The target is a DUF1311 domain-containing protein from Ramlibacter.

Target sequence: MSENRRTAAIALAFAFLPASGRGDGPADDLPVCCNVVVDSYRNYTRQALDRCRRSVRLRPHERVETDDSAKMRNCIAAGTRESRARLTPALRALRTRGARDALKHYHDIFETTLAGVEPTLEEPVAAYEQRQSSLRHSLAHAWTRFELEER

Starting binder sequence: SDEEILEQLEQFEEEYDELMEEYGEEYEEYLEANGIELYAEDLSPFTDDELIWMIQLALRYMAATSDEDKFLYYFAQFADALHALEKSMAAR

The two are predicted to dock like this:
């Protein structure tokens, strides 16, 4: 359809863009997929990990400590429940089986990563940090696989 | 705050009306041709802030694309998220 019609939509969409300086590039072209429901689901998984990690204390050459183990376990349980709830509509928004399977794989890795926020018994900080790095790498890799399937 | 959300909702509804005025025929043809049922997705797990974020993303993607099929696809996503936000605010 005509470029003039899109020009009107473009002008109105700019009225709704955030006023902050966050959008530095063209359309803030992060590797955000073309599906806003999946993007919101993924953003939730990142927020849940960040939220639950706040209970963990890391001091060099010591064992990992948690401020409140029950609070951390409740955070992990809530993050698991809430991410599953968001996964359902995100999967329905995807059009191919390959993309849906890849997002399910991402979610499986996410649940493992979220559960891994809880330290094991008497875990040294160095071992905990190495384990967290490995889990984050696996999760990032699973997202890259999803992006390839979504294309 | 609820008052801020209601103000944003009104602005989004005005945008929807303008888009329907300009693109409504093409949009409805696109939905029919692709077998898309509006409001079929249950977005109730998402918070109001997440729904607002989806609306803003969809509008941004509409503004950024020159591909008409993608534009109409994002328009449908905008409409679904807007409808979910309307339902959330009506339930209060």
């Amino acid at each position: 359809m005509s470029e003039n019609r899109r020009t009107a939509a473009i002008a109105l969409a700019f009225a709704f863009l955030p006023a902050s300086g966050r959008g530095d590039g063209p359309a803030d072209d992060l590797p955000v997929c073309c599906n806003v429901v999946v993007d919101s689901y993924r953003n939730y998984t990142r927020q849940a990990l960040d939220r639950c990690r706040r209970s963990v204390r890391l001091r060099p050459h010591e064992r990992v400590e948690t401020d409140d183990s029950a609070k951390m376990r409740n955070c992990i349980a809530a993050g698991t429940r809430e991410s599953r709830a968001r996964l359902t509509p995100a999967l329905r928004a995807l059009r191919t089986r390959g993309a849906r399977d890849a997002l399910k794989h991402y979610h499986d890795i996410f649940e493992t990563t979220l559960a891994g926020v809880e330290p094991t018994l008497e875990e040294p900080v160095a071992a905990y940090e190495q384990r967290q790095s490995s889990l984050r790498h696996s999760l990032a890799h699973a997202w890259t696989r999803f992006e390839l399937e979504e294309r | 705050s609820d008052e801020e959300i209601l103000e944003q909702l009104e602005q989004f509804e005005e945008e929807y009306d303008e888009l329907m005025e300009e693109y409504g025929e093409e949009y409805e043809e696109y939905l029919e041709a692709n077998g898309i049922e509006l409001y079929a997705e249950d977005l109730s797990p998402f918070t109001d802030d997440e729904l607002i974020w989806m609306i803003q993303l969809a509008l941004r993607y509409m503004a950024a694309t020159s591909d008409e099929d993608k534009f109409l696809y994002y328009f449908a996503q905008f409409a679904d998220a807007l409808h979910a936000l309307e339902k959330s605010m009506a339930a209060r």

Every structure and effect on binding described here comes from computation, and none from experiment.

The first candidate made E15Q+F46L+L57G in the starting binder, which served as the template until a candidate bettered it. E15 had grazed the target's A9, L12, A13 and F16. The loop residue F46 had rested against target V37, S40, R86 and P89, and L57, in helix 2, against V36 and D39. The result was a large predicted loss. Q15 hydrogen-bonded to the backbone of A9 and A13, but L46 kept only R86 and G57 hardly reached V36. Reduced packing was a plausible cause, although no mutation was isolated.

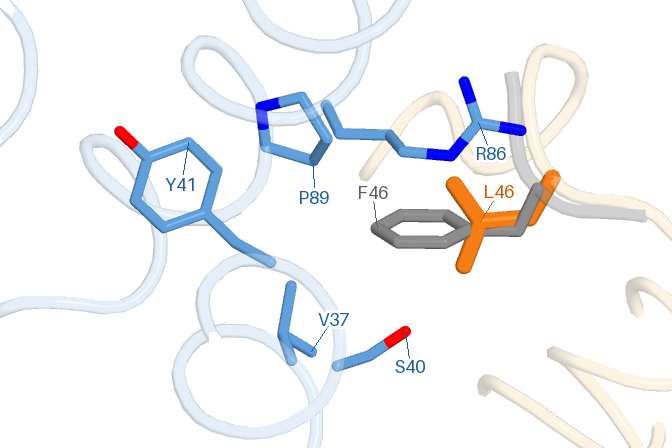
F46L, with the old side chain in gray, the new one in orange, and target V37, S40, Y41, R86 and P89 in blue. Dashes in these pictures mark polar contacts in a single prediction; some don't hold up in repeat predictions, and the text doesn't count them.

In L19D+L43V+A63D, the replaced residues had brushed target A9, leaned on V37 and contacted I10, respectively. This candidate was less likely to bind, by the model. The pose shifted: D19 formed a salt bridge with target R5, V43 lost steady contact, and D63 lay against F14. Shortening one nonpolar side chain and placing a charge near a hydrophobic surface may have outweighed the new ion pair.

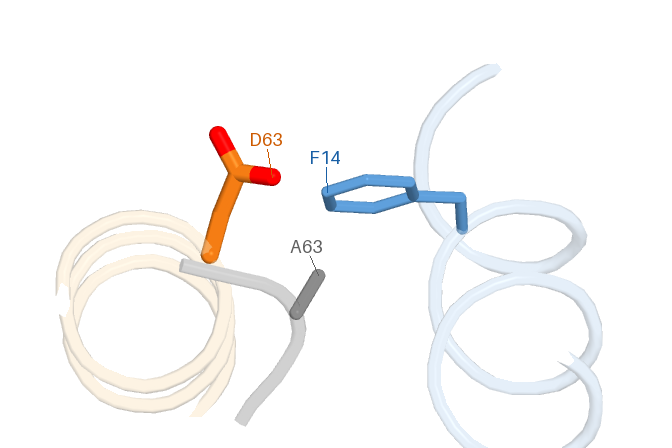
A63D beside target F14, with the old binder overlaid on the new pose.

Y23F+E68K+Q77E altered helices 1 and 3. Y23 had contacted target R5, R6 and A9, hydrogen-bonding to the backbone of both arginines; E68 had skimmed R6; and Q77 had lain against N35 and V36. Predicted binding was essentially unchanged, and the template stayed. F23, lacking the hydroxyl, lost those bonds and touched target M1 and R6, while K68 remained peripheral. E77 kept its neighbors and bonded to the V36 backbone, perhaps in compensation.

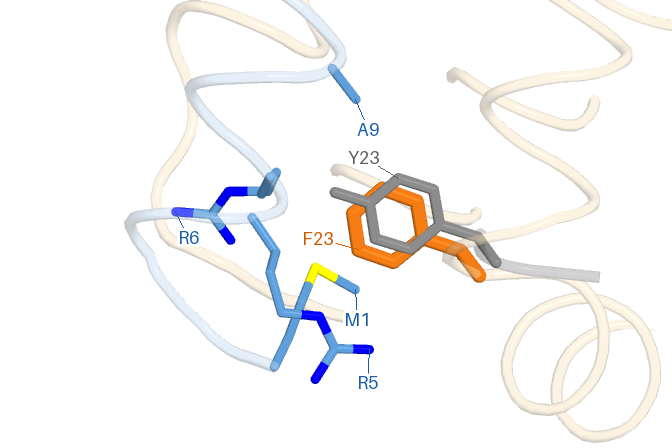
Y23F with target M1, R5, R6 and A9.

S66L replaced a loop serine whose backbone hydrogen-bonded to target R6. The model found no appreciable difference in binding. Leucine added contact with target E3 and preserved the bond, which did not require a serine side chain.

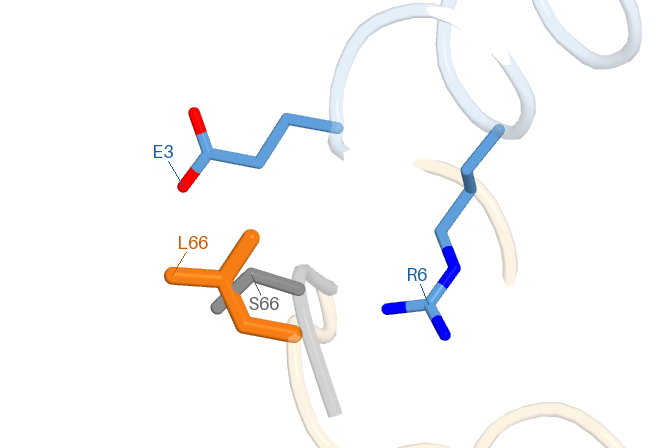
S66L near target E3 and R6.

F46I+T47D+Y73I changed the phenylalanine lying on target V37, S40, R86 and P89, a threonine at the fringe of R86, and a helix 3 tyrosine touching R95. It was predicted to impair binding severely. The binder could not be placed reliably, so new contacts could not be read. Loss of the broad F46 ring was one possible cause among the three changes.

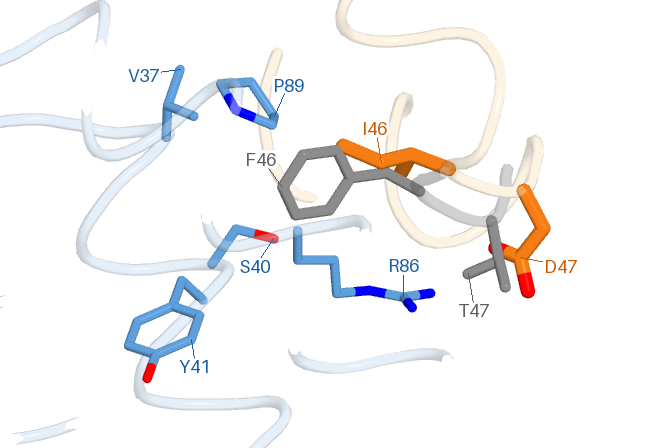
F46I and T47D with target V37, S40, Y41, R86 and P89.

E15F+E41D+E50N replaced three glutamates. E15 had lightly touched the target helix from A9 to F16, E41 had hydrogen-bonded to the A93 backbone, and E50 had formed a salt bridge with R86. The candidate was far less likely to bind, by the model, and its placement was uncertain. Neutral asparagine could not have preserved the ion pair, though the other mutations may have contributed.

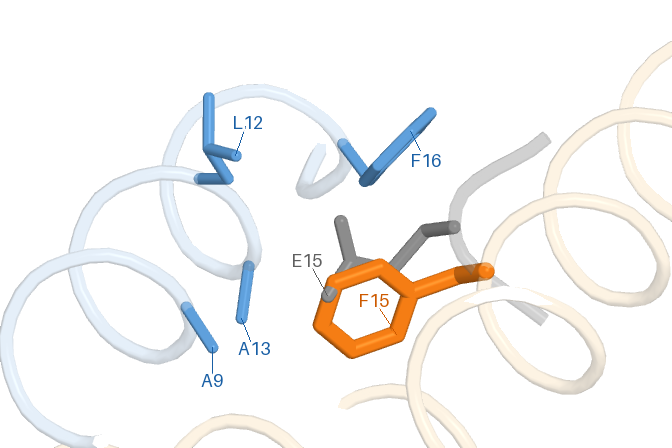
E15F facing target A9, L12, A13 and F16.

Q77W on its own changed the helix 3 glutamine that met target N35 and V36. A large predicted loss followed, with no dependable arrangement of the complex. The bulky indole probably did not fit a site that had accepted glutamine and glutamate.

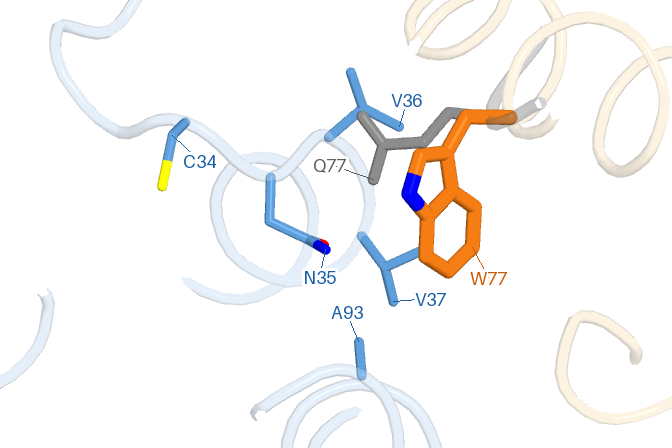
Q77W with target C34, N35, V36, V37 and A93.

Q11E put a charge on a helix 1 residue that had rested against target F16. Predicted binding held level. E11 made no persistent contact, suggesting that the original one had contributed little.

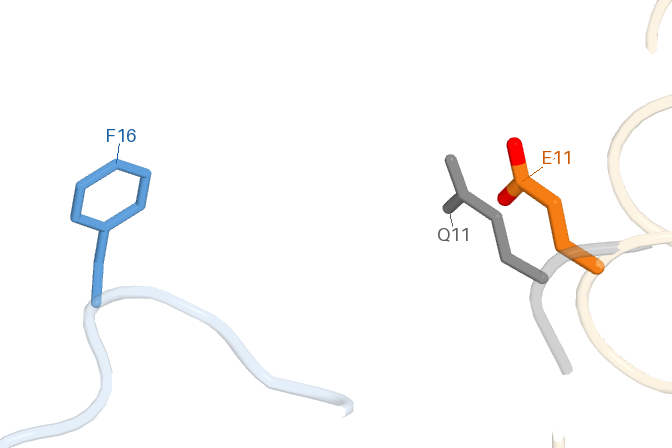
Q11E and target F16.

M54L exchanged the helix 2 methionine that lay across target V36, V37 and S40. This mutation was predicted to impair binding greatly, and the model settled on no trustworthy pose. Leucine is also hydrophobic, but it is shorter and branched, so the site seemed to depend on methionine's reach and flexibility.

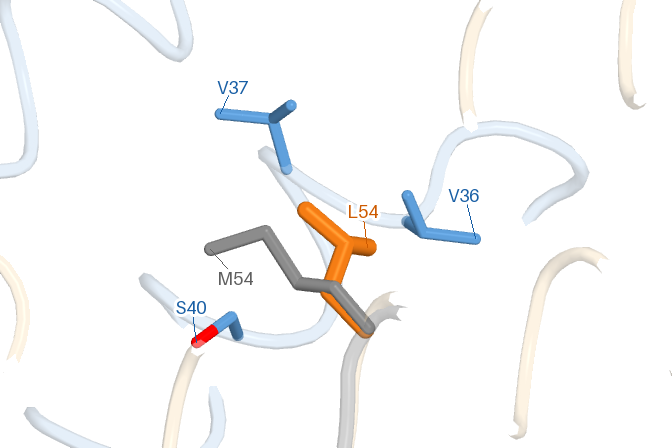
M54L overlaid on the template's pose, with target V36, V37 and S40.

F46D+E50R+E68P changed two partners of target R86, the packed ring and the salt-bridging glutamate, along with a residue that grazed R6. The predicted loss was large, and the binder's position was unresolved. Each mutation carried a possible cost: aspartate removed a nonpolar surface, arginine set like charges together, and proline could have disturbed helix 3.

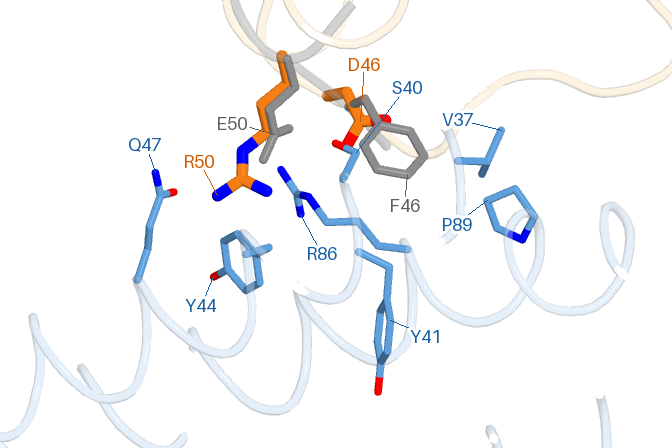
F46D and E50R overlaid on the template's pose, with target residues including V37, S40, R86 and P89.

K70E reversed the charge of a helix 3 residue with no lasting target contact. It was predicted to improve binding and became the template. E70 also stayed clear of the target, while the binder's F71 gained contact with target M1. The contacts did not clearly explain the gain, which may have been indirect.

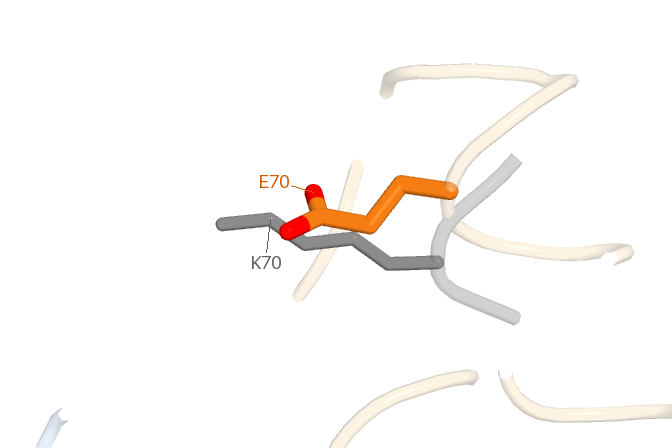
K70E, with no target residue close enough to be drawn.

Q8L made a helix 1 position hydrophobic where glutamine had no stable partner on the target. The predicted effect on binding was negligible, and the mutation was not kept. Leucine found no partner either, and the contact between binder F71 and target M1 disappeared.

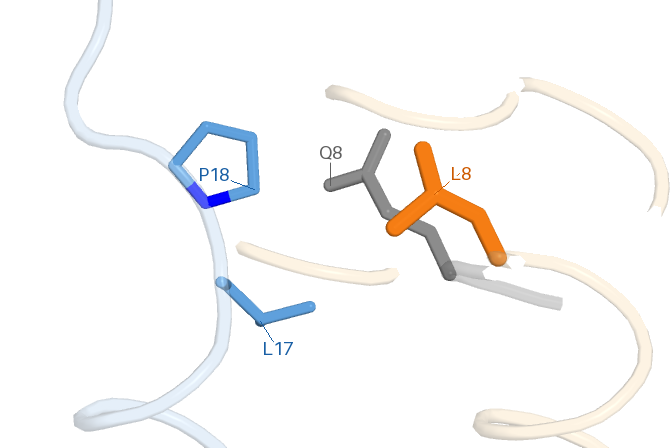
Q8L with target L17 and P18.

Q56T+R60Q+Y61R reworked helix 2. In the template, Q56 had made no regular contact, R60 had lain along target P26, A27 and L30, and Y61 had touched L30 and V36 while hydrogen-bonding to D39. The candidate was more likely to bind, by the model, and all three mutations were carried forward. T56 and Q60 both met target L17, and R61 formed a salt bridge with D39 and a hydrogen bond to the C34 backbone. Elsewhere, the binder's Y74 reached target V36, while contacts with M1 were lost. Arginine's charge and hydrogen-bond donors suited its surroundings, but its share of the gain could not be separated.

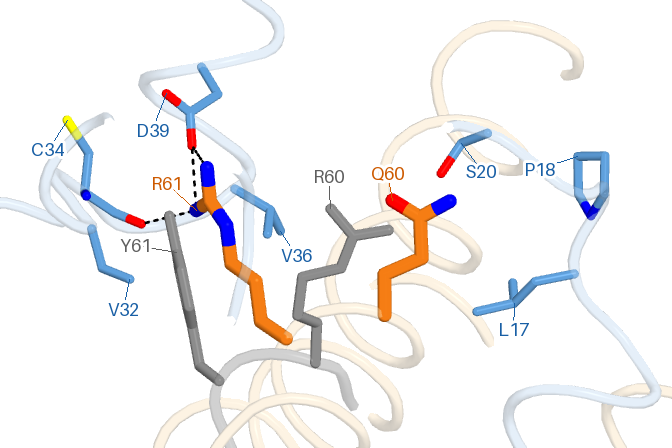
Y61R and R60Q with target residues including L17, C34, V36 and D39.

M54L was then made in this template, where methionine still covered target V36, V37 and S40. Again the candidate was far less likely to bind, by the model, and had no reliable pose. The improvements elsewhere had apparently not relaxed the need for this side chain's shape.

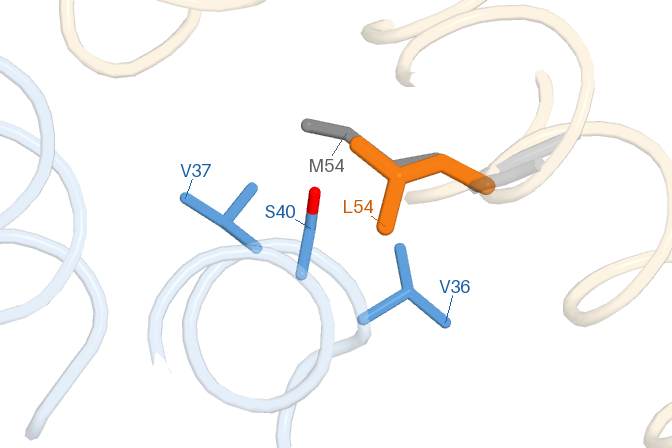
M54L overlaid on the updated template's pose, with target V36, V37 and S40.

L57A shortened the leucine that contacted target V36 and D39. There was neither a clear predicted gain nor a loss. A57 only brushed V36, the pose shifted, and several contacts lapsed, including the salt bridge from binder E22 to target R5. Leucine therefore seemed dispensable here, which cast more suspicion on F46L in the first candidate, though glycine might have destabilized the helix where alanine did not.

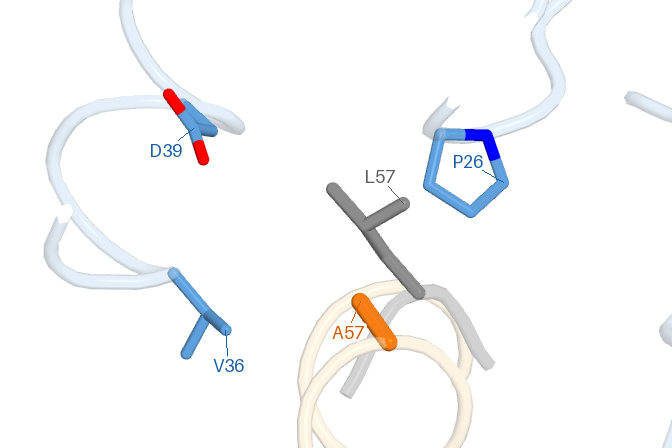
L57A with target P26, V36 and D39.

Q11R+E18K+E50K introduced three positive charges. Q11 had just reached target F16, E18 had no steady partner, and E50 had paired with R86. Binding was predicted to be strongly impaired, and no credible complex emerged. Repulsion between K50 and target R86 was a likely factor, consistent with the losses in both earlier candidates that gave up E50.

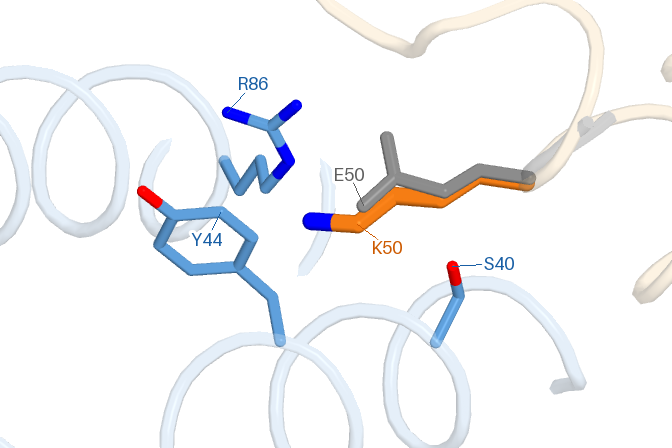
E50K overlaid on the template's pose, with target S40, Y44 and R86.

E15I+E41D+E70K changed a residue skimming target A9 and A13, another loosely touching P89, R92 and A93, and the noncontacting E70, which reverted to lysine. Predicted binding stayed about the same, so the template was retained. I15 settled against target A13 and F16, D41 only grazed R92, and K70 remained out of contact. The added packing may have offset the reversal of an earlier gain.

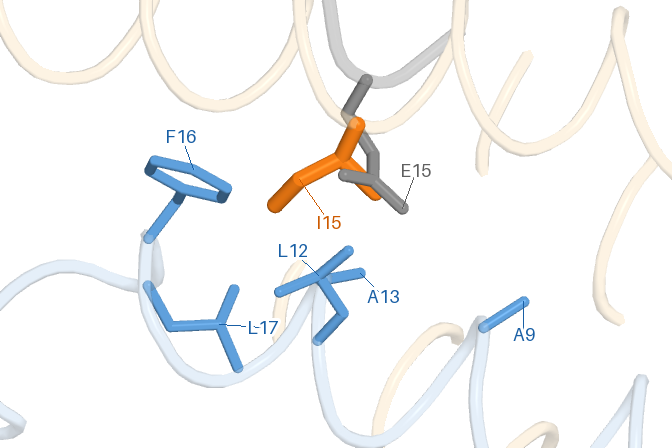
E15I with target A9, L12, A13, F16 and L17.

Q8L+E41I+Q77N combined mutations at the noncontacting Q8, at E41 on the edge of target P89, R92 and A93, and at Q77, which now bonded to the V36 backbone as well as touching N35 and V36. This gave a predicted gain and a new template. I41 fitted against P89, R92 and A93, N77 preserved glutamine's interactions, and the binder's Y73 gained contact with target N35. L8 still had no steady contact and had been neutral alone. Isoleucine's nonpolar fit was thus an attractive explanation, though it was not isolated.

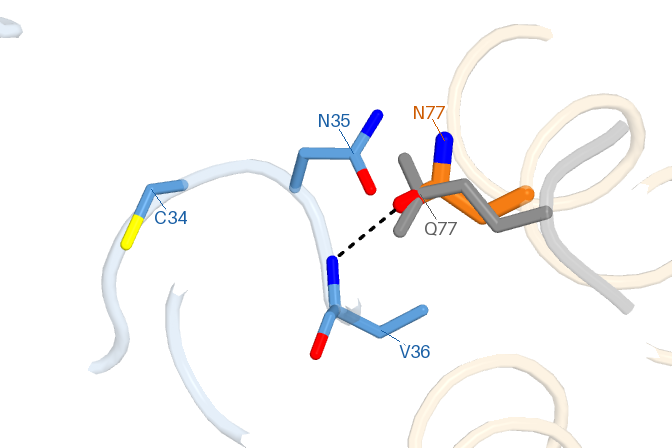
Q77N with target C34, N35 and V36.

That candidate was the best overall, carrying Q8L+E41I+Q56T+R60Q+Y61R+K70E+Q77N. It had a confidently modelled interface and was far more likely to bind than the starting design, by the model.

Final binder sequence: SDEEILELLEQFEEEYDELMEEYGEEYEEYLEANGIELYAIDLSPFTDDELIWMITLALQRMAATSDEDEFLYYFANFADALHALEKSMAAR

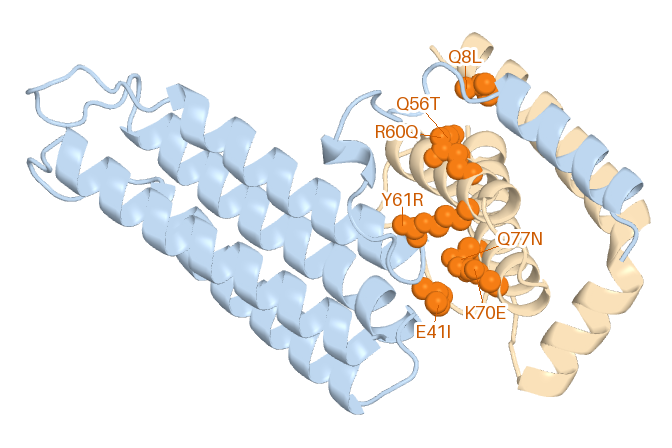
The final complex, with the target in pale blue, the binder in pale orange, and side chains that differ from the start as orange spheres.

The predictions favored a binder that covered the target's V36, V37 and S40 and the neighboring surface around R86 and P89. The firmest evidence concerned binder positions 54 and 77. Position 54 needed methionine rather than leucine, and position 77 accepted a modest polar side chain able to bond to the V36 backbone, but not tryptophan. An aromatic ring at 46 and an acid at 50, opposite target R86, also appeared important, although they were only ever replaced alongside other residues.

The predicted gains came with a nonpolar residue at binder position 41 against target P89, R92 and A93, an arginine at 61 pairing with D39, threonine and glutamine at 56 and 60 beside L17, and glutamate at 70, away from the interface. Binder positions 11, 57 and 66 tolerated the single mutations tried. The changes to avoid, by the model, were branching at 54, bulk at 77, loss of the ring at 46, and removal or reversal of the charge at 50.